Side-chain substitutions in a minibinder against a DUF5655 domain-containing protein

The target is a DUF5655 domain-containing protein from Bacteroidota.

Target sequence: MNDFLQGKPQPAIELFNHLVTSFDEIGPVSLHPAKTMIGIAAAKKFAYVIQFGKNFIDLVIPFKQRYDDNLCFHKIKPVPGSDDFNHHVRIYSKDDINEEVRGFLKIAYDNNA

Starting binder sequence: MSKEEFLKKLEEAAKKGDKEKVEELIKEAKKEGFTEDLKDLKDEGEILASKNPEEAEKIKLIYIAIEKELQ

Co-folded model of the target and the binder:
């Protein structure tokens, strides 16, 4: 984990740490850093942090359906080779991890617990 | 063609191992100004590879072609 975060913008690291603590109210998770992203898992991986920007992080949550009427998702992408739709959340501040985002993280957590 | 039709054709060609059709589709998408969508496809492929490596392997021609075209 620390090796993956080395060299990332400090504001983005702080947002990532806040995201991780948000799971204290949802359930236990494990972090799975890979070459280009960090997977977040219950029994299975259900969310991914794919970009540490200057002052934001990008979070992706795969679901089997589209949640089109939700402002927290700045884009929803179909995935070739899968029934998943990748729901993208760009997090600029701690307040962007709000009740709506935590609700979808709970759904994703429960589906993969 | 719509982005949905493009993605379906791309997936079908990749699963059949039709390297030339995959490359043709990627070049056509870039020519039509879909470069940002191609970058998104690369990210989504990496998520798929992490989540379901067997399925990602079946369509790896897509990611190879994107990397080649965006160099």
């Amino acid at each position: 984990m620390n090796d993956f975060l080395q060299g990332k913008p400090q504001p983005a690291i702080e947002l990532f740490n806040h995201l991780v603590t948000s799971f204290d109210e949802i359930g236990p998770v494990s972090l799975h850093p890979a070459k280009t992203m960090i997977g977040i898992a219950a029994a299975k991986k259900f969310a991914y942090v794919i970009q540490f920007g200057k002052n934001f992080i990008d979070l992706v949550i795969p679901f089997k359906q589209r949640y089109d009427d939700n402002l927290c998702f700045h884009k929803i992408k179909p995935v070739p080779g899968s029934d998943d739709f990748n729901h993208h959340v760009r997090i600029y501040s701690k307040d962007d991890i709000n009740e709506e985002v935590r609700g979808f993280l709970k759904i994703a957590y429960d589906n993969n617990a | 063609m719509s982005k949905e039709e493009f993605l379906k054709k791309l997936e079908e060609a990749a699963k059949k191992g039709d390297k030339e059709k995959v490359e043709e589709l990627i070049k056509e998408a870039k020519k039509e100004g879909f470069t940002e969508d191609l970058k998104d496809l690369k990210d989504e492929g990496e998520i798929l590879a992490s989540k379901n490596p067997e399925e990602a392997e079946k369509i790896k021609l897509i990611y190879i072609a994107i990397e080649k075209e965006l160099q």

All structures and outcomes described here are computed predictions, and none comes from an experiment.

1. The starting binder is the first template, and D40L makes it a far poorer predicted binder. D40, on binder helix 3, forms salt bridges with target K75 and K77. The leucine variant cannot be placed reliably on the target, so its contacts are unknown, but removing a negative charge beside two lysines is a likely cause. D40 stays.

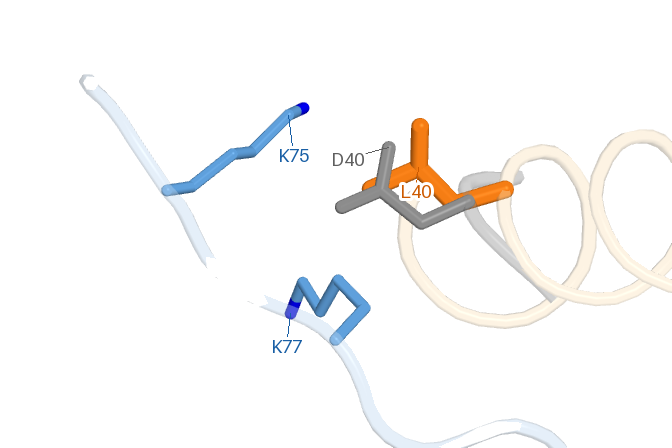
D40L beside target K75 and K77, with the old side chain in gray, the new one in orange and target residues in blue. Here and below, any dashes link polar atoms that lie close in one sampled model; the discussion ignores those that don't recur across predictions.

2. With K51R, also on helix 3, the modelled interaction gets stronger. Arginine keeps the lysine's salt bridge to target D84, adds a hydrogen bond to the backbone of target K45, and lies against target Y48 and P62. Its broad, flat guanidinium group probably helps by combining charge pairing with packing. Nearby, binder S50 switches its hydrogen bond from target K45 to Y48, and binder E44 loses some packing. K51R enters the template.

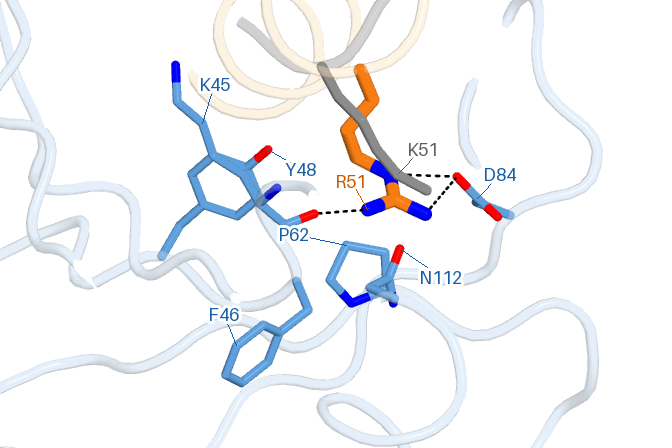
K51R among target K45, Y48, P62 and D84.

3. D43I gives a better predicted binder. Both side chains at this helix 3 position touch target I50, but isoleucine offers it a nonpolar partner and presumably avoids the cost of shielding a carboxylate from water. Binder E44 also regains its packing with target K77 and N86, while binder E46 loses a hydrogen bond to the backbone of target T36. The substitution is carried forward.

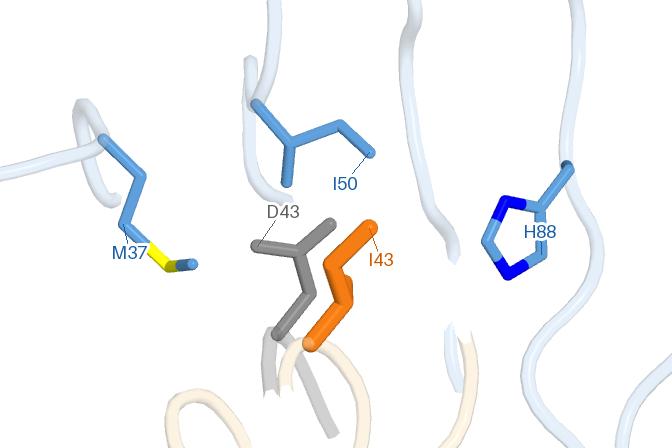
D43I with target M37, I50 and H88.

4. E46R makes the modelled interaction much weaker. On helix 3, the glutamate hydrogen-bonds to target T36 and rests against M37, whereas arginine engages only T36. Farther away, binder E11 loses its contacts with target P80 and G81, and binder D37 its salt bridge to target K77. The longer, oppositely charged side chain may shift how the whole binder sits. The template keeps E46.

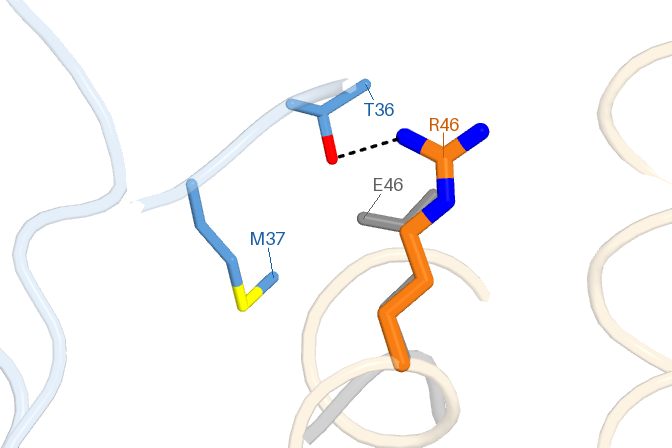
E46R next to target T36 and M37.

5. E44W, in the middle of helix 3, yields a far poorer predicted binder. The glutamate touches target K77, V79 and N86 and hydrogen-bonds to N86 and H88. Tryptophan meets target K77, P80 and N86 without those bonds, and binder D40 loses its salt bridge to K77. The large ring probably crowds this part of the interface, and it is not kept.

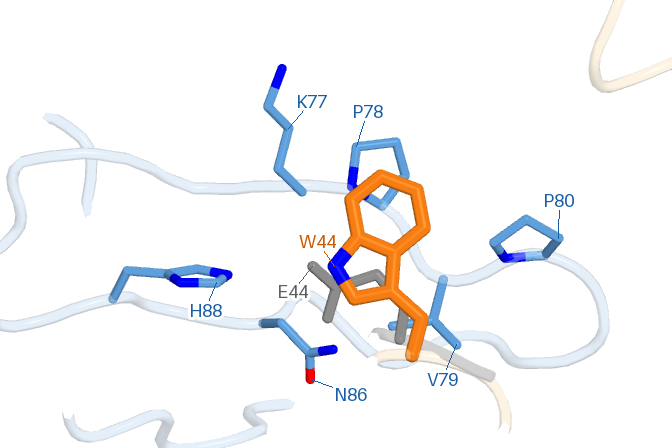
E44W with target K77, V79, P80, N86 and H88.

6. The modelled interaction strengthens with S50D. The serine, on helix 3, touches target Y48 and hydrogen-bonds to it. Aspartate does both and also forms a salt bridge with target K45. The gain plausibly comes from adding a complementary charge while preserving the existing contacts. D50 joins I43 and R51 in the template.

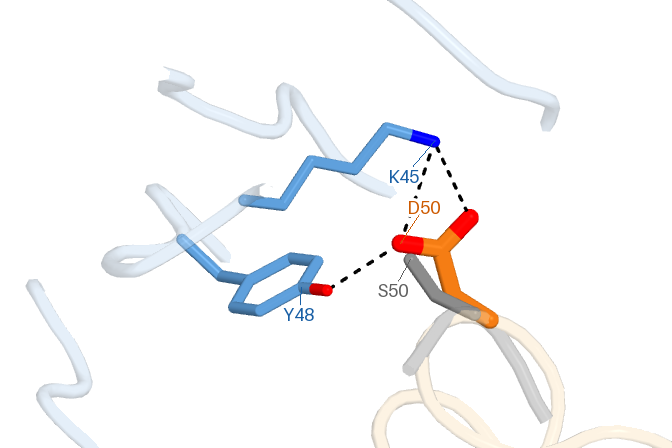
S50D beside target K45 and Y48.

7. I26V, on helix 2, produces a much poorer predicted binder. Neither residue has a lasting contact with the target, so direct contacts do not explain the result. Binder L7, E11 and D37 lose contacts with target P78, P80 and K77, respectively, which suggests that the smaller side chain may alter how the binder's helices fit together. I26 is retained.

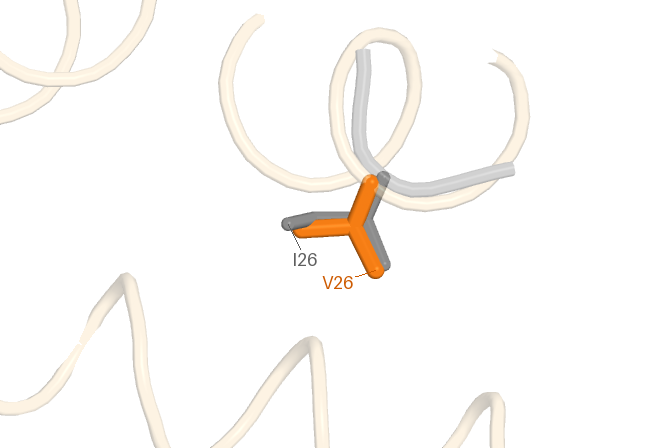
I26V, with the old binder laid onto the new pose and no target residue close enough to draw.

8. E20K leaves predicted binding about the same. This helix 2 position makes no consistent target contact with either side chain, which probably explains why reversing its charge matters so little. The template is unchanged.

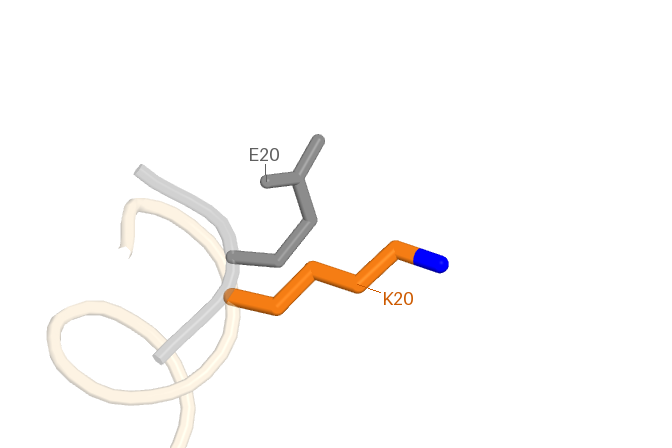
E20K, with no target residue near enough to be shown.

9. With I47Y, the modelled interaction gets far weaker. The isoleucine projects from helix 3 into a hydrophobic patch formed by target M37, Y48 and V60. Tyrosine keeps Y48 but leaves the other two for target P62, V79, D84 and N86, hydrogen-bonding to D84. Binder R51 loses both P62 and its D84 salt bridge, so the ring appears to vacate one site and intrude on another. I47 stays.

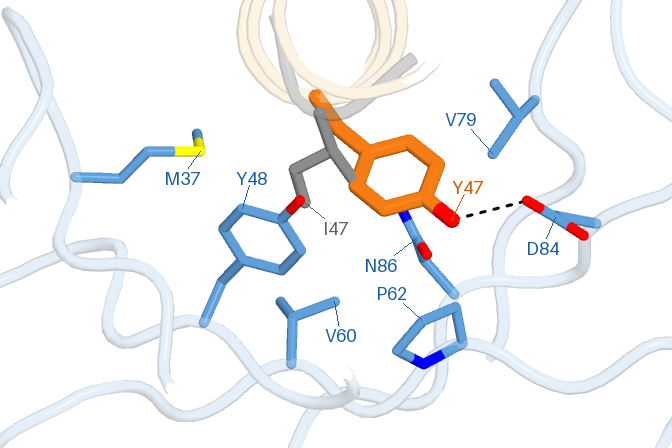
I47Y among target M37, Y48, V60, P62 and D84.

10. The R51E variant is a much poorer predicted binder. Glutamate still touches target Y48 and hydrogen-bonds to it, but gives up arginine's contacts with target P62 and the K45 backbone. It also puts a negative charge near target D84, probably turning attraction into repulsion. Binder L7 and E11, on helix 1, lose their target contacts too. The template keeps R51.

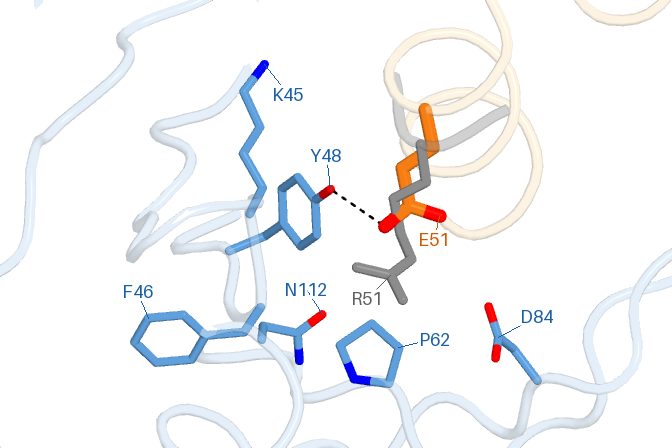
R51E with target K45, Y48, P62 and D84.

11. E44I greatly weakens the modelled interaction. Isoleucine touches target V79 and P80 but lacks the glutamate's contacts with K77, N86 and H88. Binder L7, L41 and L48 also come away from target P78, P80 and G81, respectively. As with tryptophan, a bulky nonpolar side chain seems to disturb the fit along this stretch of the target. The substitution is dropped.

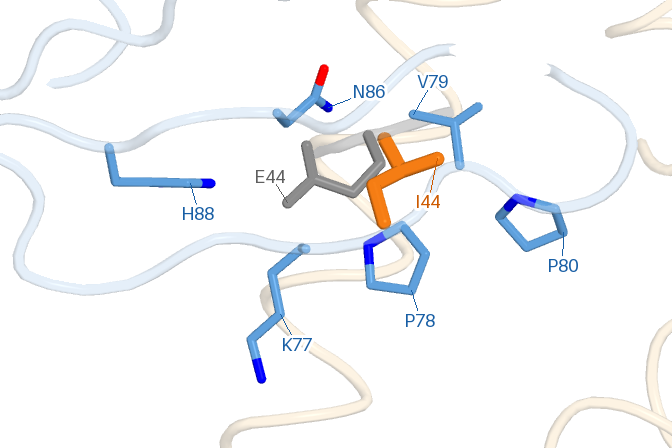
E44I near target K77, V79, P80, N86 and H88.

12. R51W is a poorer predicted binder than the template. Tryptophan keeps the hydrogen bond to the target K45 backbone and spreads over Y48, P62, F63, K64 and D84, but cannot form arginine's salt bridge with D84. Binder D37 also loses its salt bridge to target K77. Wider contact apparently does not make up for the lost charge pairing, and R51 remains.

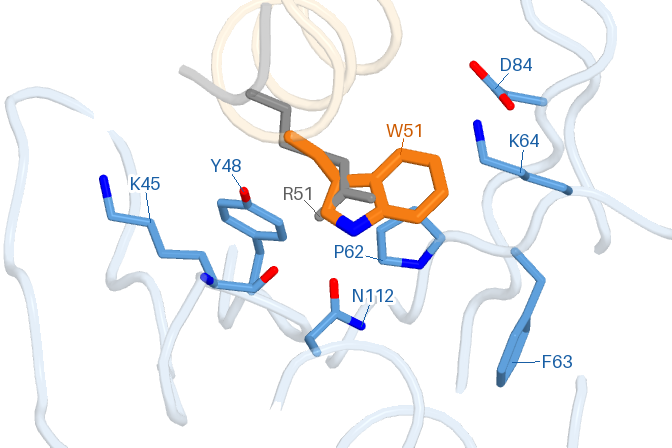
R51W with target K45, Y48, P62, F63, K64 and D84.

13. With E44A, the modelled interaction gets stronger. Alanine touches only target V79, giving up the hydrogen bonds to target N86 and H88. Binder E46 gains contact with target M37, while binder L48 loses V79. These contacts alone do not explain the gain. Together with rounds 5 and 11, the result suggests a tight space that suits a small residue, where burying glutamate may cost more than its hydrogen bonds return. A44 goes into the template.

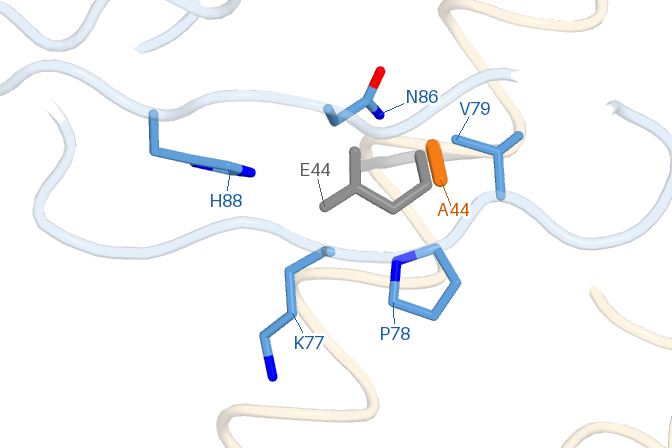
E44A beside target K77, V79, N86 and H88.

14. I47F results in a far poorer predicted binder. Like tyrosine in round 9, phenylalanine leaves target M37 and V60 for P62, V79 and D84, and binder R51 again loses its P62 contact and D84 salt bridge. Since phenylalanine has no hydroxyl, the aromatic ring itself is the likely problem in both rounds. The template retains I47.

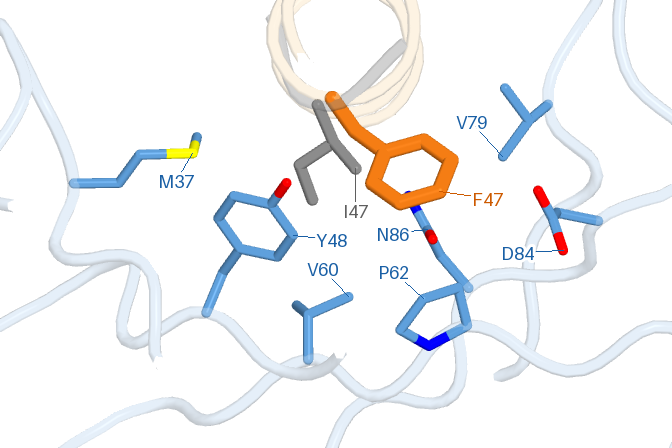
I47F among target M37, Y48, V60, P62, V79 and D84.

15. Predicted binding is essentially unchanged by I59V, on helix 4. The side chain's contact moves from target P80 to G81. Binder L48 regains target V79, and binder Y63 hydrogen-bonds to the target P80 backbone, so small adjustments may offset the shorter side chain. I59 stays in the template.

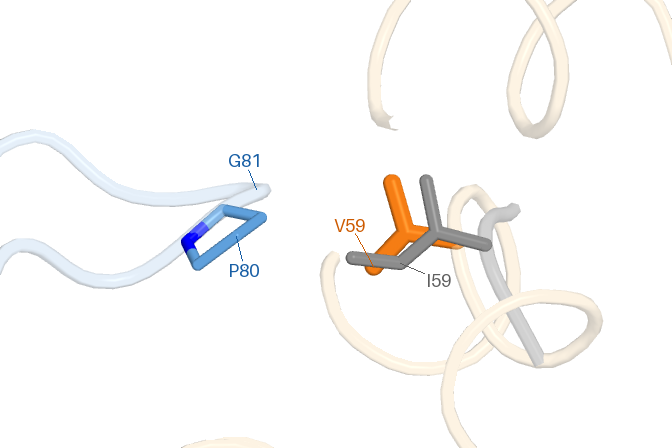
I59V next to target P80 and G81.

16. D40E weakens the modelled interaction. Glutamate preserves the salt bridges to target K75 and K77 but no longer lies closely against K77. Charge alone therefore seems insufficient, and the shorter aspartate probably fits the lysines better. D40 is kept.

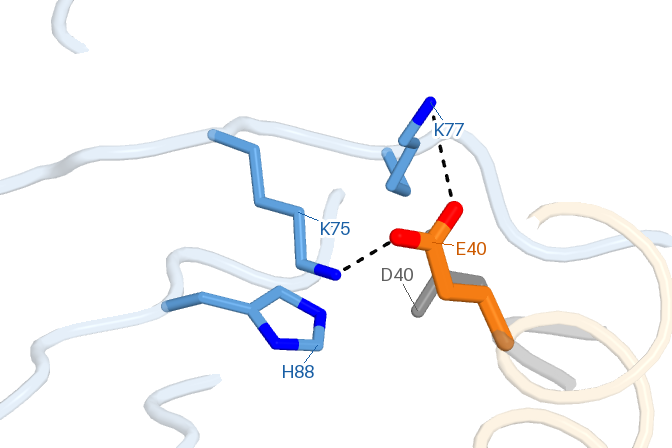
D40E with target K75, K77 and H88.

The best design is the template from round 13, which carries D43I/E44A/S50D/R51 in place of the starting residues, the last of these introduced as K51R. It is a far better predicted binder than the starting design, and its interface is modelled with confidence.

Final binder sequence: MSKEEFLKKLEEAAKKGDKEKVEELIKEAKKEGFTEDLKDLKIAGEILADRNPEEAEKIKLIYIAIEKELQ

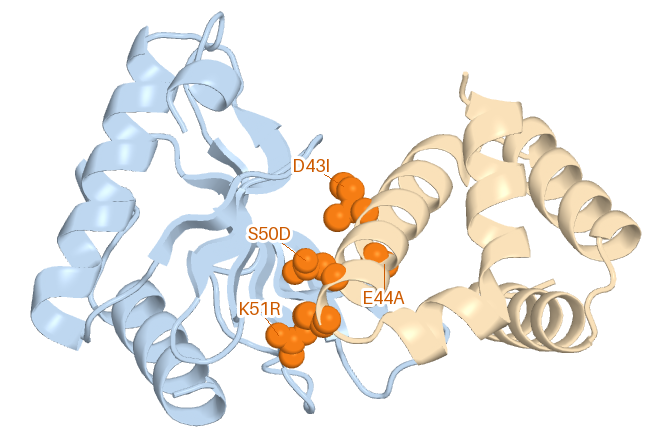
The whole final complex, with the target in pale blue, the binder in pale orange and the side chains of D43I/E44A/S50D/K51R as orange spheres.

Against this target, the predictions favor an interface carried by binder helix 3, with a nonpolar centre and charged flanks. In the centre, they favor isoleucine at binder position 43 against target I50, a small alanine at 44 against target V79, and a branched aliphatic isoleucine at 47 against target M37, Y48 and V60. On one flank, binder D40 pairs with target K75 and K77, supported by binder D37. On the other, binder D50 pairs with target K45, and binder R51 with target D84. Binder E46 meets target T36 and M37, while binder E11, L41, L48 and I59 cover the target loop at P80 and G81.

The predictions disfavor bulky nonpolar residues at binder position 44, aromatic rings at 47, arginine at 46, an acidic or aromatic residue at 51, and a nonpolar or longer side chain at 40. They also favor keeping binder I26, although it has no lasting target contact. Extra contacts at one position are a poor guide by themselves, so each substitution is best judged by what it does to the rest of the interface as well.